# A nanobody against the helical face of a LigA subunit domain

A tryptophan near the C terminus marked one end of this binding site, which continued across a helical face of hydrophobic and acidic side chains. The target was an extradiol ring-cleavage dioxygenase LigAB LigA subunit domain-containing protein from a Chloroflexota bacterium, and the binder was a 122-residue nanobody. All structures and outcomes described here were computed, and none was measured by experiment.

Target sequence: MSYQALEMLVGEAIIDREFRTRLLNGQRPYILQQYDLTPEERRMLLSIQANSLEEFAGRIYQWLQTQAHPGGATPWLAA

Starting nanobody: QVQLVESGGGLVQAGGSLRLSCAASGLTSSIIEMGWFRQAPGKEREFVAAIGLLGGTNYADSVKGRFTISRDNSKNTQYLQMNSLKPEDTAVYYCAAARLNRPLRSLVLDYWGQGTQVTVSS

Structure prediction before any mutation:
Amino acid sequence: MSYQALEMLVGEAIIDREFRTRLLNGQRPYILQQYDLTPEERRMLLSIQANSLEEFAGRIYQWLQTQAHPGGATPWLAA
Amino acid sequence: QVQLVESGGGLVQAGGSLRLSCAASGLTSSIIEMGWFRQAPGKEREFVAAIGLLGGTNYADSVKGRFTISRDNSKNTQYLQMNSLKPEDTAVYYCAAARLNRPLRSLVLDYWGQGTQVTVSS
């Protein structure tokens, strides 16, 4: 339904280098607890193996394409 | 901290096409979502289209199938391709952007362009 939490997670990682590093290493489960993620989103994020934010975000983008429905994922502005 | 500048507006005949651009400058790393709103004379401002950081899009029903929003994150620029234009699309089109409020982990719609006029003649 809403992917606002995913957007905010990636947005924070773009801004904050230390957050980004923790997101990409063994600290990820701890970082994700701060976000209102669905169980499905949490499982997807924890399954990602990536060495850069670009690769990490790319995996999220790919997952979102598999979740597409008529009307697609709704940005917050549209709601 | 962020400035939005629209371009690409103008006069076009019904059935024609127009492409709007909106360039963001300043502290652009905080921008999460971008979009377009429009306001016709004597009417309330209405949502047109939005695009998120992760590529999701949505459109007002009145423009679905005719308008396409896109985003080039490397240039901090979004585009609105408007095809099959109708006289009822005549309006001032405003670029808008939502920023991340980091302490509250929320989005805030704080940034607006000055608007660009689109006029569709019959």

Residues were numbered sequentially along each chain, without an antibody numbering scheme. Each round altered the parent sequence, meaning the best design up to that point, and was judged against it.

## CDR2 and the edges of the site

Round 1 introduced L54F in CDR2, where the leucine lay against target L6, E7, V10, I60 and L64. The modeled complex suggested that the substitution tightened binding, and it was carried forward. Phenylalanine touched the same residues, while neighboring binder L53 exchanged target I14 for E7. The larger ring probably filled this mostly hydrophobic patch more completely.

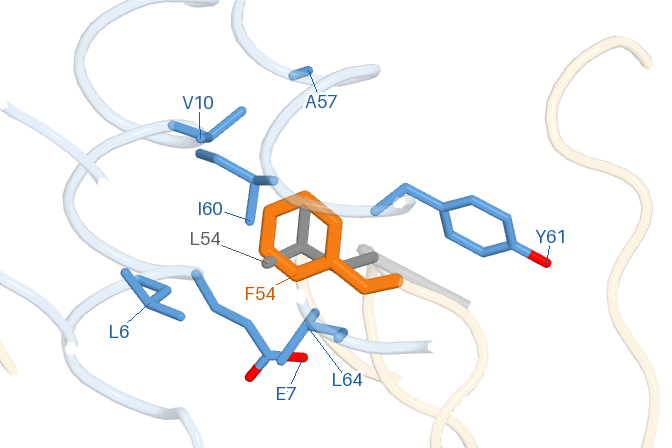
Binder L54F among target L6, E7, V10, A57, I60, Y61 and L64, with the old side chain gray, the new one orange and target residues blue. In every panel, a dashed line is a polar contact in that particular model; the text follows the consensus of the predictions, so the two can differ.

Round 2 tested S106T at a CDR3 serine that only grazed target M8. The variant's predicted affinity came out about even with that of the parent sequence, which was retained. Threonine was equally peripheral, so its extra methyl group apparently added little.

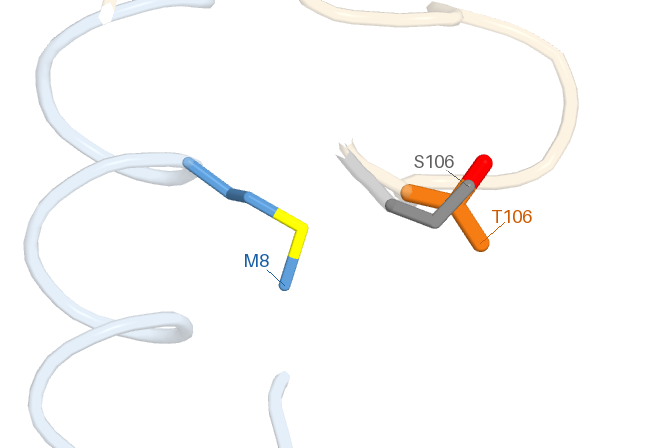
Binder S106T beside target M8.

Round 3 made S29N in CDR1, where the serine brushed target I14 and I15. With this substitution the complex was predicted to form more readily, and the variant became the parent sequence. Asparagine settled against I14, although so small a contact offered only a tentative explanation.

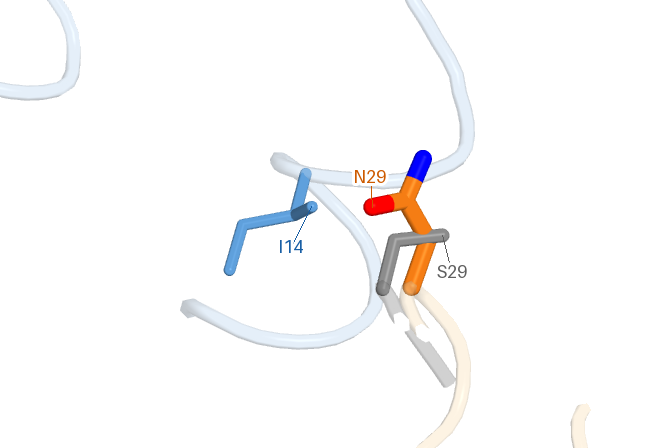
Binder S29N beside target I14.

## The helical face and the tryptophan segment

In round 4, L100A shortened a CDR3 leucine that rested on target M8, G11 and E12. The predicted result was a large loss of binding. No reliable pose emerged, suggesting that a methyl group could not adequately cover this stretch of helix.

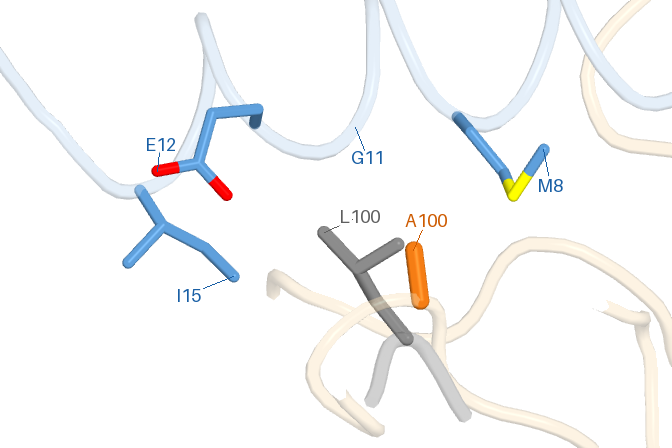
Binder L100A, laid onto the earlier design's pose, with target M8, G11, E12 and I15.

Round 5 applied L107A to the CDR3 leucine that contacted target Q4 and W76. Introduced into the binder, it gave a severely compromised predicted affinity. The complex again could not be placed with confidence, perhaps because the tryptophan had lost a hydrophobic partner.

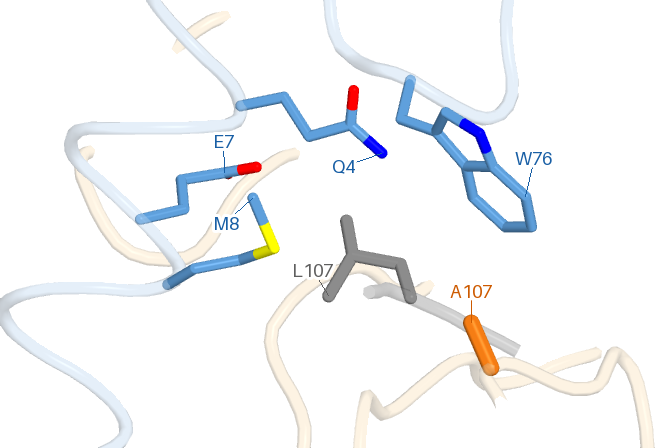
Binder L107A, superposed on the earlier design's pose, with target Q4, E7, M8 and W76.

Round 6 reversed a charge in CDR1 with E33R. The glutamate sat near the like-charged target E7, packed against it and P75, W76 and L77, and hydrogen-bonded to the backbone of W76 and L77. Modeling suggested that arginine loosened binding greatly, and it produced no dependable pose. The backbone bonds probably outweighed any repulsion, since arginine is bulkier and cannot accept hydrogen bonds as a carboxylate does.

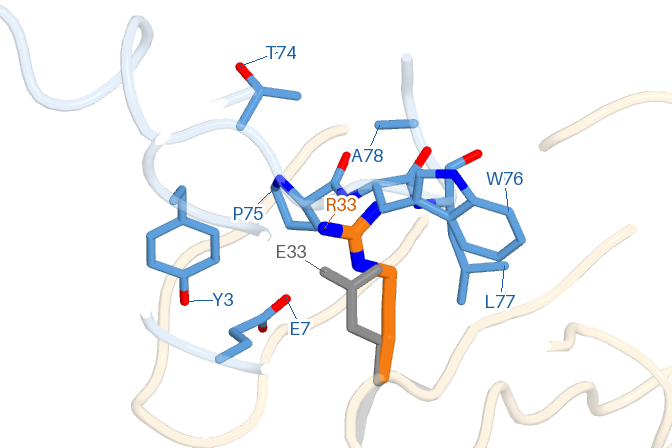
Binder E33R, laid onto the earlier design's pose, with target Y3, E7 and T74 to A78.

## Across the three CDR loops

Round 7 combined G56I, L100Y and S106T. Binder G56 had made a backbone hydrogen bond to target Y3, L100 had covered target M8, G11 and E12, and S106 had skimmed M8. The variant's predicted affinity came out ahead, and all three substitutions entered the parent sequence.

I56 now packed against target Y3, A73 and T74. Y100 kept the leucine's contacts, reached target I15 and hydrogen-bonded to E12, while T106 rested on M8. Binder F54 also gained target Y61. Broader coverage probably helped, but no single substitution could be credited.

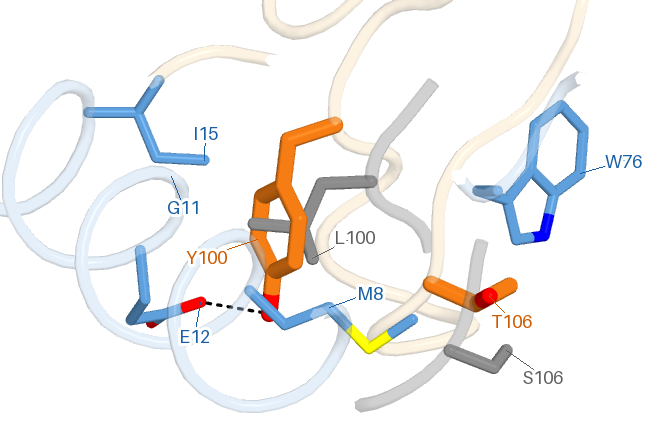
Binder L100Y and S106T with target M8, G11, E12, I15 and W76.

Round 8 brought together L53Y, F54I and L107I. Binder L53 had touched target E7 and V10, with backbone bonds to Y3 and E7. F54 had occupied the hydrophobic patch, with backbone bonds to target Y3 and Q65, and L107 had leaned on target W76. The complex was predicted to form far less readily, and no trustworthy pose was found. Reshaping three fitted side chains may have spoiled the packing, though their effects could not be separated.

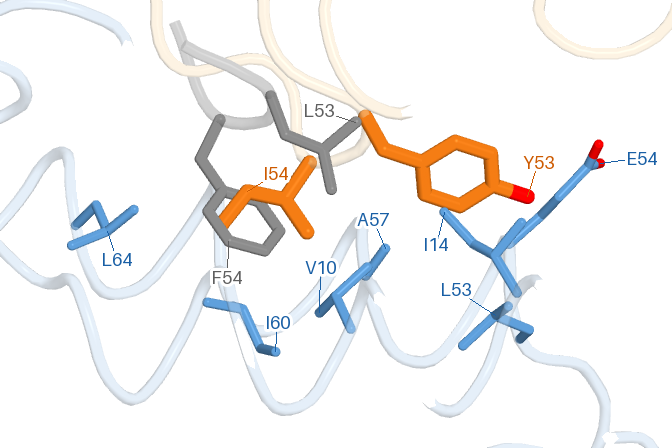
Binder F54I and L53Y with the target's V10, I14, L53, E54, A57, I60 and L64.

Round 9 introduced S30G at a CDR1 serine with no consistent target contact. The predicted result was essentially no change in binding, so serine stayed. Glycine only brushed target I14, as might be expected at the rim of the site.

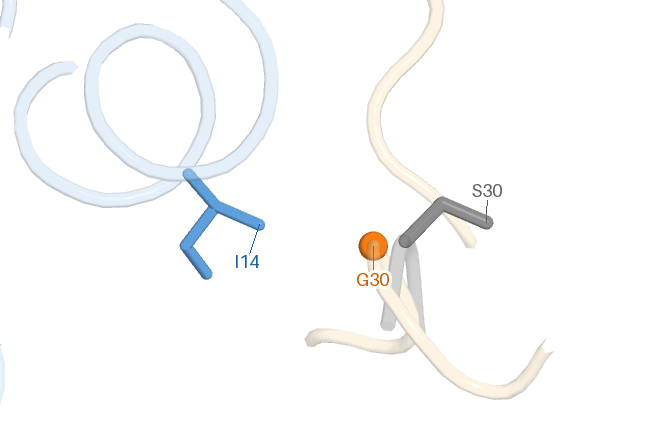
Binder S30G near target I14.

In round 10, V108A trimmed a CDR3 valine that made glancing contact with target W76. Predicted affinity was badly compromised. Alanine grazed W76 just as valine had, so the contacts did not explain the loss. Valine may have supported the loop that presents binder L107 and L109.

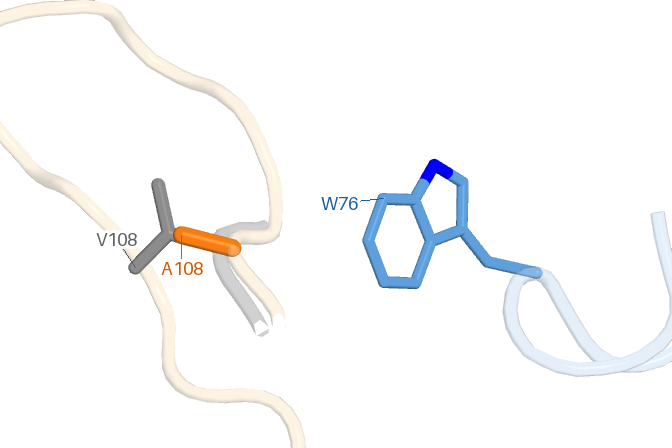
Binder V108A near target W76.

Round 11 combined F54L, I56R and Y100L. In the parent sequence, F54 filled the hydrophobic patch, I56 lay on target Y3, A73 and T74, and Y100 spanned target M8, G11, E12 and I15. The modeled complex pointed to much looser binding.

L54 packed only against target L6, E7 and L64, and L100 only against M8 and E12, without the tyrosine's hydrogen bond. R56 kept target Y3 and formed a salt bridge with E7, while binder E33 lost its bond to the target L77 backbone. The new ion pair apparently could not offset these combined losses.

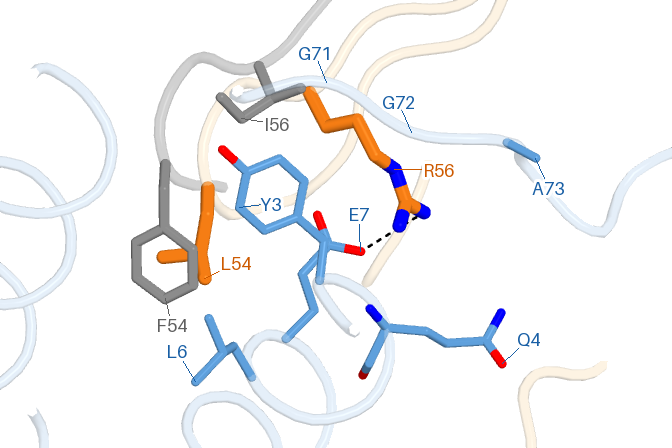
Binder F54L and I56R with target Y3, Q4, L6, E7 and G71 to A73.

Round 12 tested N29S, replacing the asparagine on target I14 with the original serine. Its predicted affinity came out ahead, and it became the parent sequence. Serine scarcely reached I14, and binder A98 lost contact with target L77, neither of which explained the gain. Since the opposite exchange had been favored in round 3, the preference may have depended on the intervening substitutions.

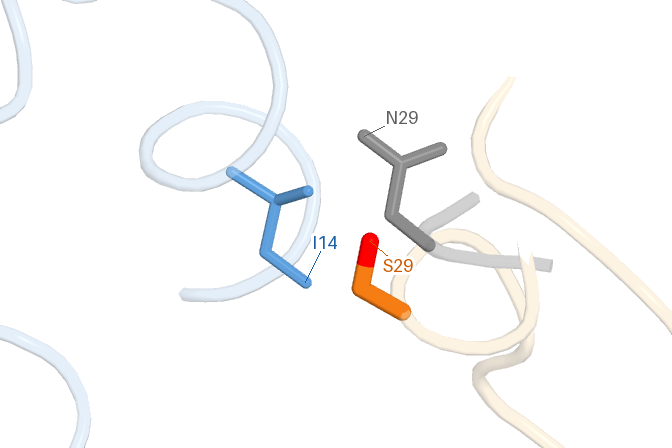
Binder N29S beside target I14.

Round 13 applied F54L, I56R and Y100L to this new parent sequence, in which F54 and Y100 sat as before and I56 touched target Y3, A73 and P75. The complex was predicted to form much less readily. Both leucines again covered less than the rings had, and R56 contacted only target Y3, with no salt bridge. Reduced packing was the likely cause common to both rounds.

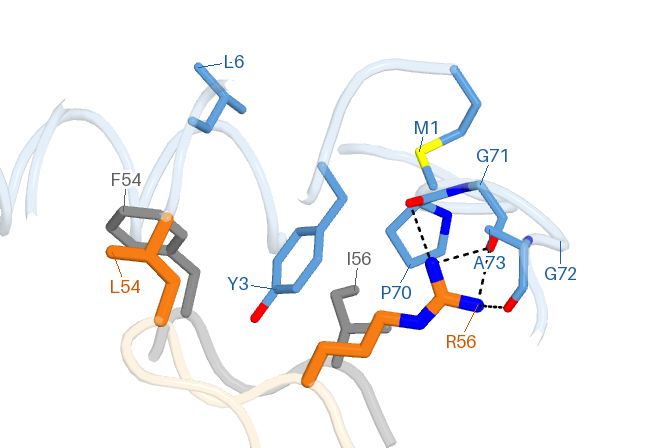
Binder F54L and I56R with target M1, Y3, L6 and P70 to A73.

## The helix-facing side chains and their neighbors

Round 14 made Y100Q alone, replacing the ring that lay along target M8, G11, E12 and I15 and hydrogen-bonded to E12. The predicted result was a major loss of binding. Glutamine barely reached M8 and E12, and binder L53 and F54 lost their backbone bonds to target Y3. Together with L100A, this implied that the position needed substantial nonpolar surface, which a flexible amide could not supply.

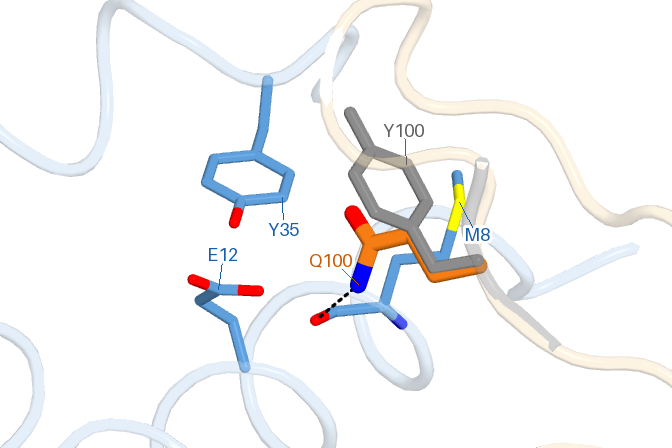
Binder Y100Q with target M8, E12 and Y35, with the old binder laid onto the new pose.

In round 15, L107F enlarged the leucine resting on target W76. The substitution gave a compromised predicted affinity, although the drop was smaller than with alanine. Phenylalanine touched target E7 and M8 as well as W76, while binder N58 lost target P75. The ring may have crowded a space better matched to leucine.

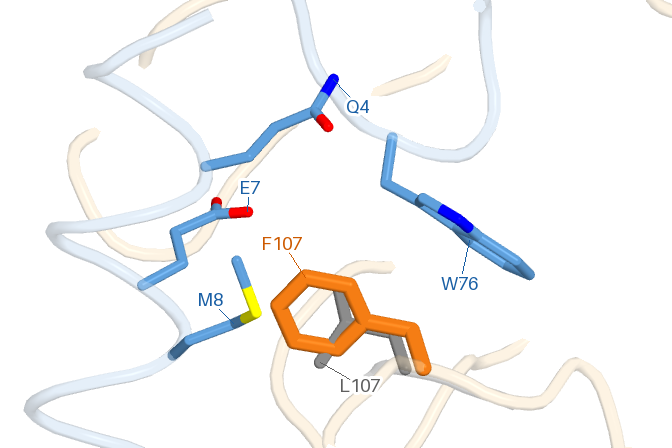
Binder L107F with target Q4, E7, M8 and W76.

Round 16 tested L53I, where the leucine contacted target E7 and V10 and made backbone bonds to Y3 and E7. Modeling suggested that it loosened binding. Isoleucine kept E7 but lost V10, and neither it nor binder F54 retained a backbone bond to target Y3. Branching closer to the main chain probably shortened its reach and disturbed the loop.

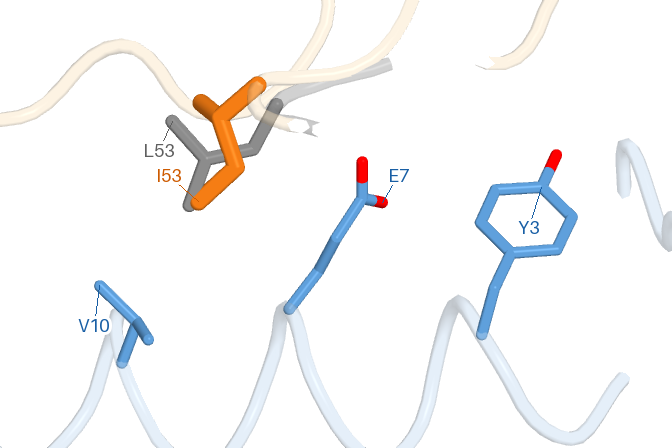
Binder L53I with target Y3, E7 and V10.

Round 17 introduced T106E at a threonine that lightly touched target M8 and W76. The variant's predicted affinity came out far behind. Glutamate only skimmed M8, while binder F37 lost target L77 and F54 lost its bond to target Q65. An added negative charge may have suited this acidic face poorly, though the contacts showed no direct repulsion.

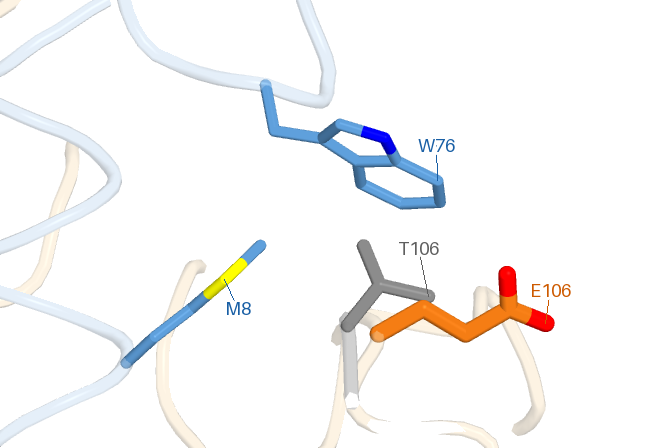
Binder T106E near target M8 and W76.

## The interface as a whole

The best design was that of round 12, carrying L54F, G56I, L100Y and S106T, with position 29 back at serine. It had a confidently modeled interface and was predicted to bind far better than the starting nanobody.

Final nanobody: QVQLVESGGGLVQAGGSLRLSCAASGLTSSIIEMGWFRQAPGKEREFVAAIGLFGITNYADSVKGRFTISRDNSKNTQYLQMNSLKPEDTAVYYCAAARYNRPLRTLVLDYWGQGTQVTVSS

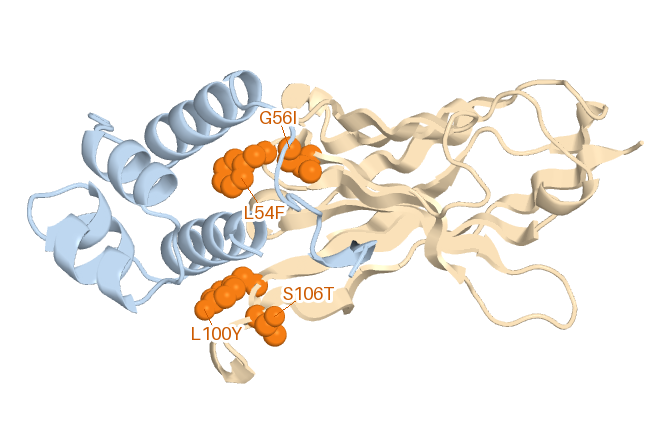
The final complex, with the target pale blue, the binder pale orange and side chains that differ from the start as orange spheres.

The predictions favored phenylalanine at binder position 54, in the patch around target L6, V10, I60 and L64, with leucine beside it at 53. Position 100 called for a large, mostly nonpolar side chain along target M8 to I15. Tyrosine served there in the best design, although its advantage over leucine was never isolated, and neither was that of I56 over glycine. Around target W76 and L77, the models preferred a backbone-bonding glutamate at binder position 33, leucine at 107 and valine at 108.

Small uncharged residues were tolerated at binder positions 29, 30 and 106. The predictions argued against alanine at 100, 107 or 108, glutamine at 100, phenylalanine at 107, isoleucine at 53 and glutamate at 106. Despite the target's acidic surface, they also disfavored arginine at 33 and the combinations containing arginine at 56. Overall, they favored closely fitted hydrophobic side chains and preserved backbone hydrogen bonds.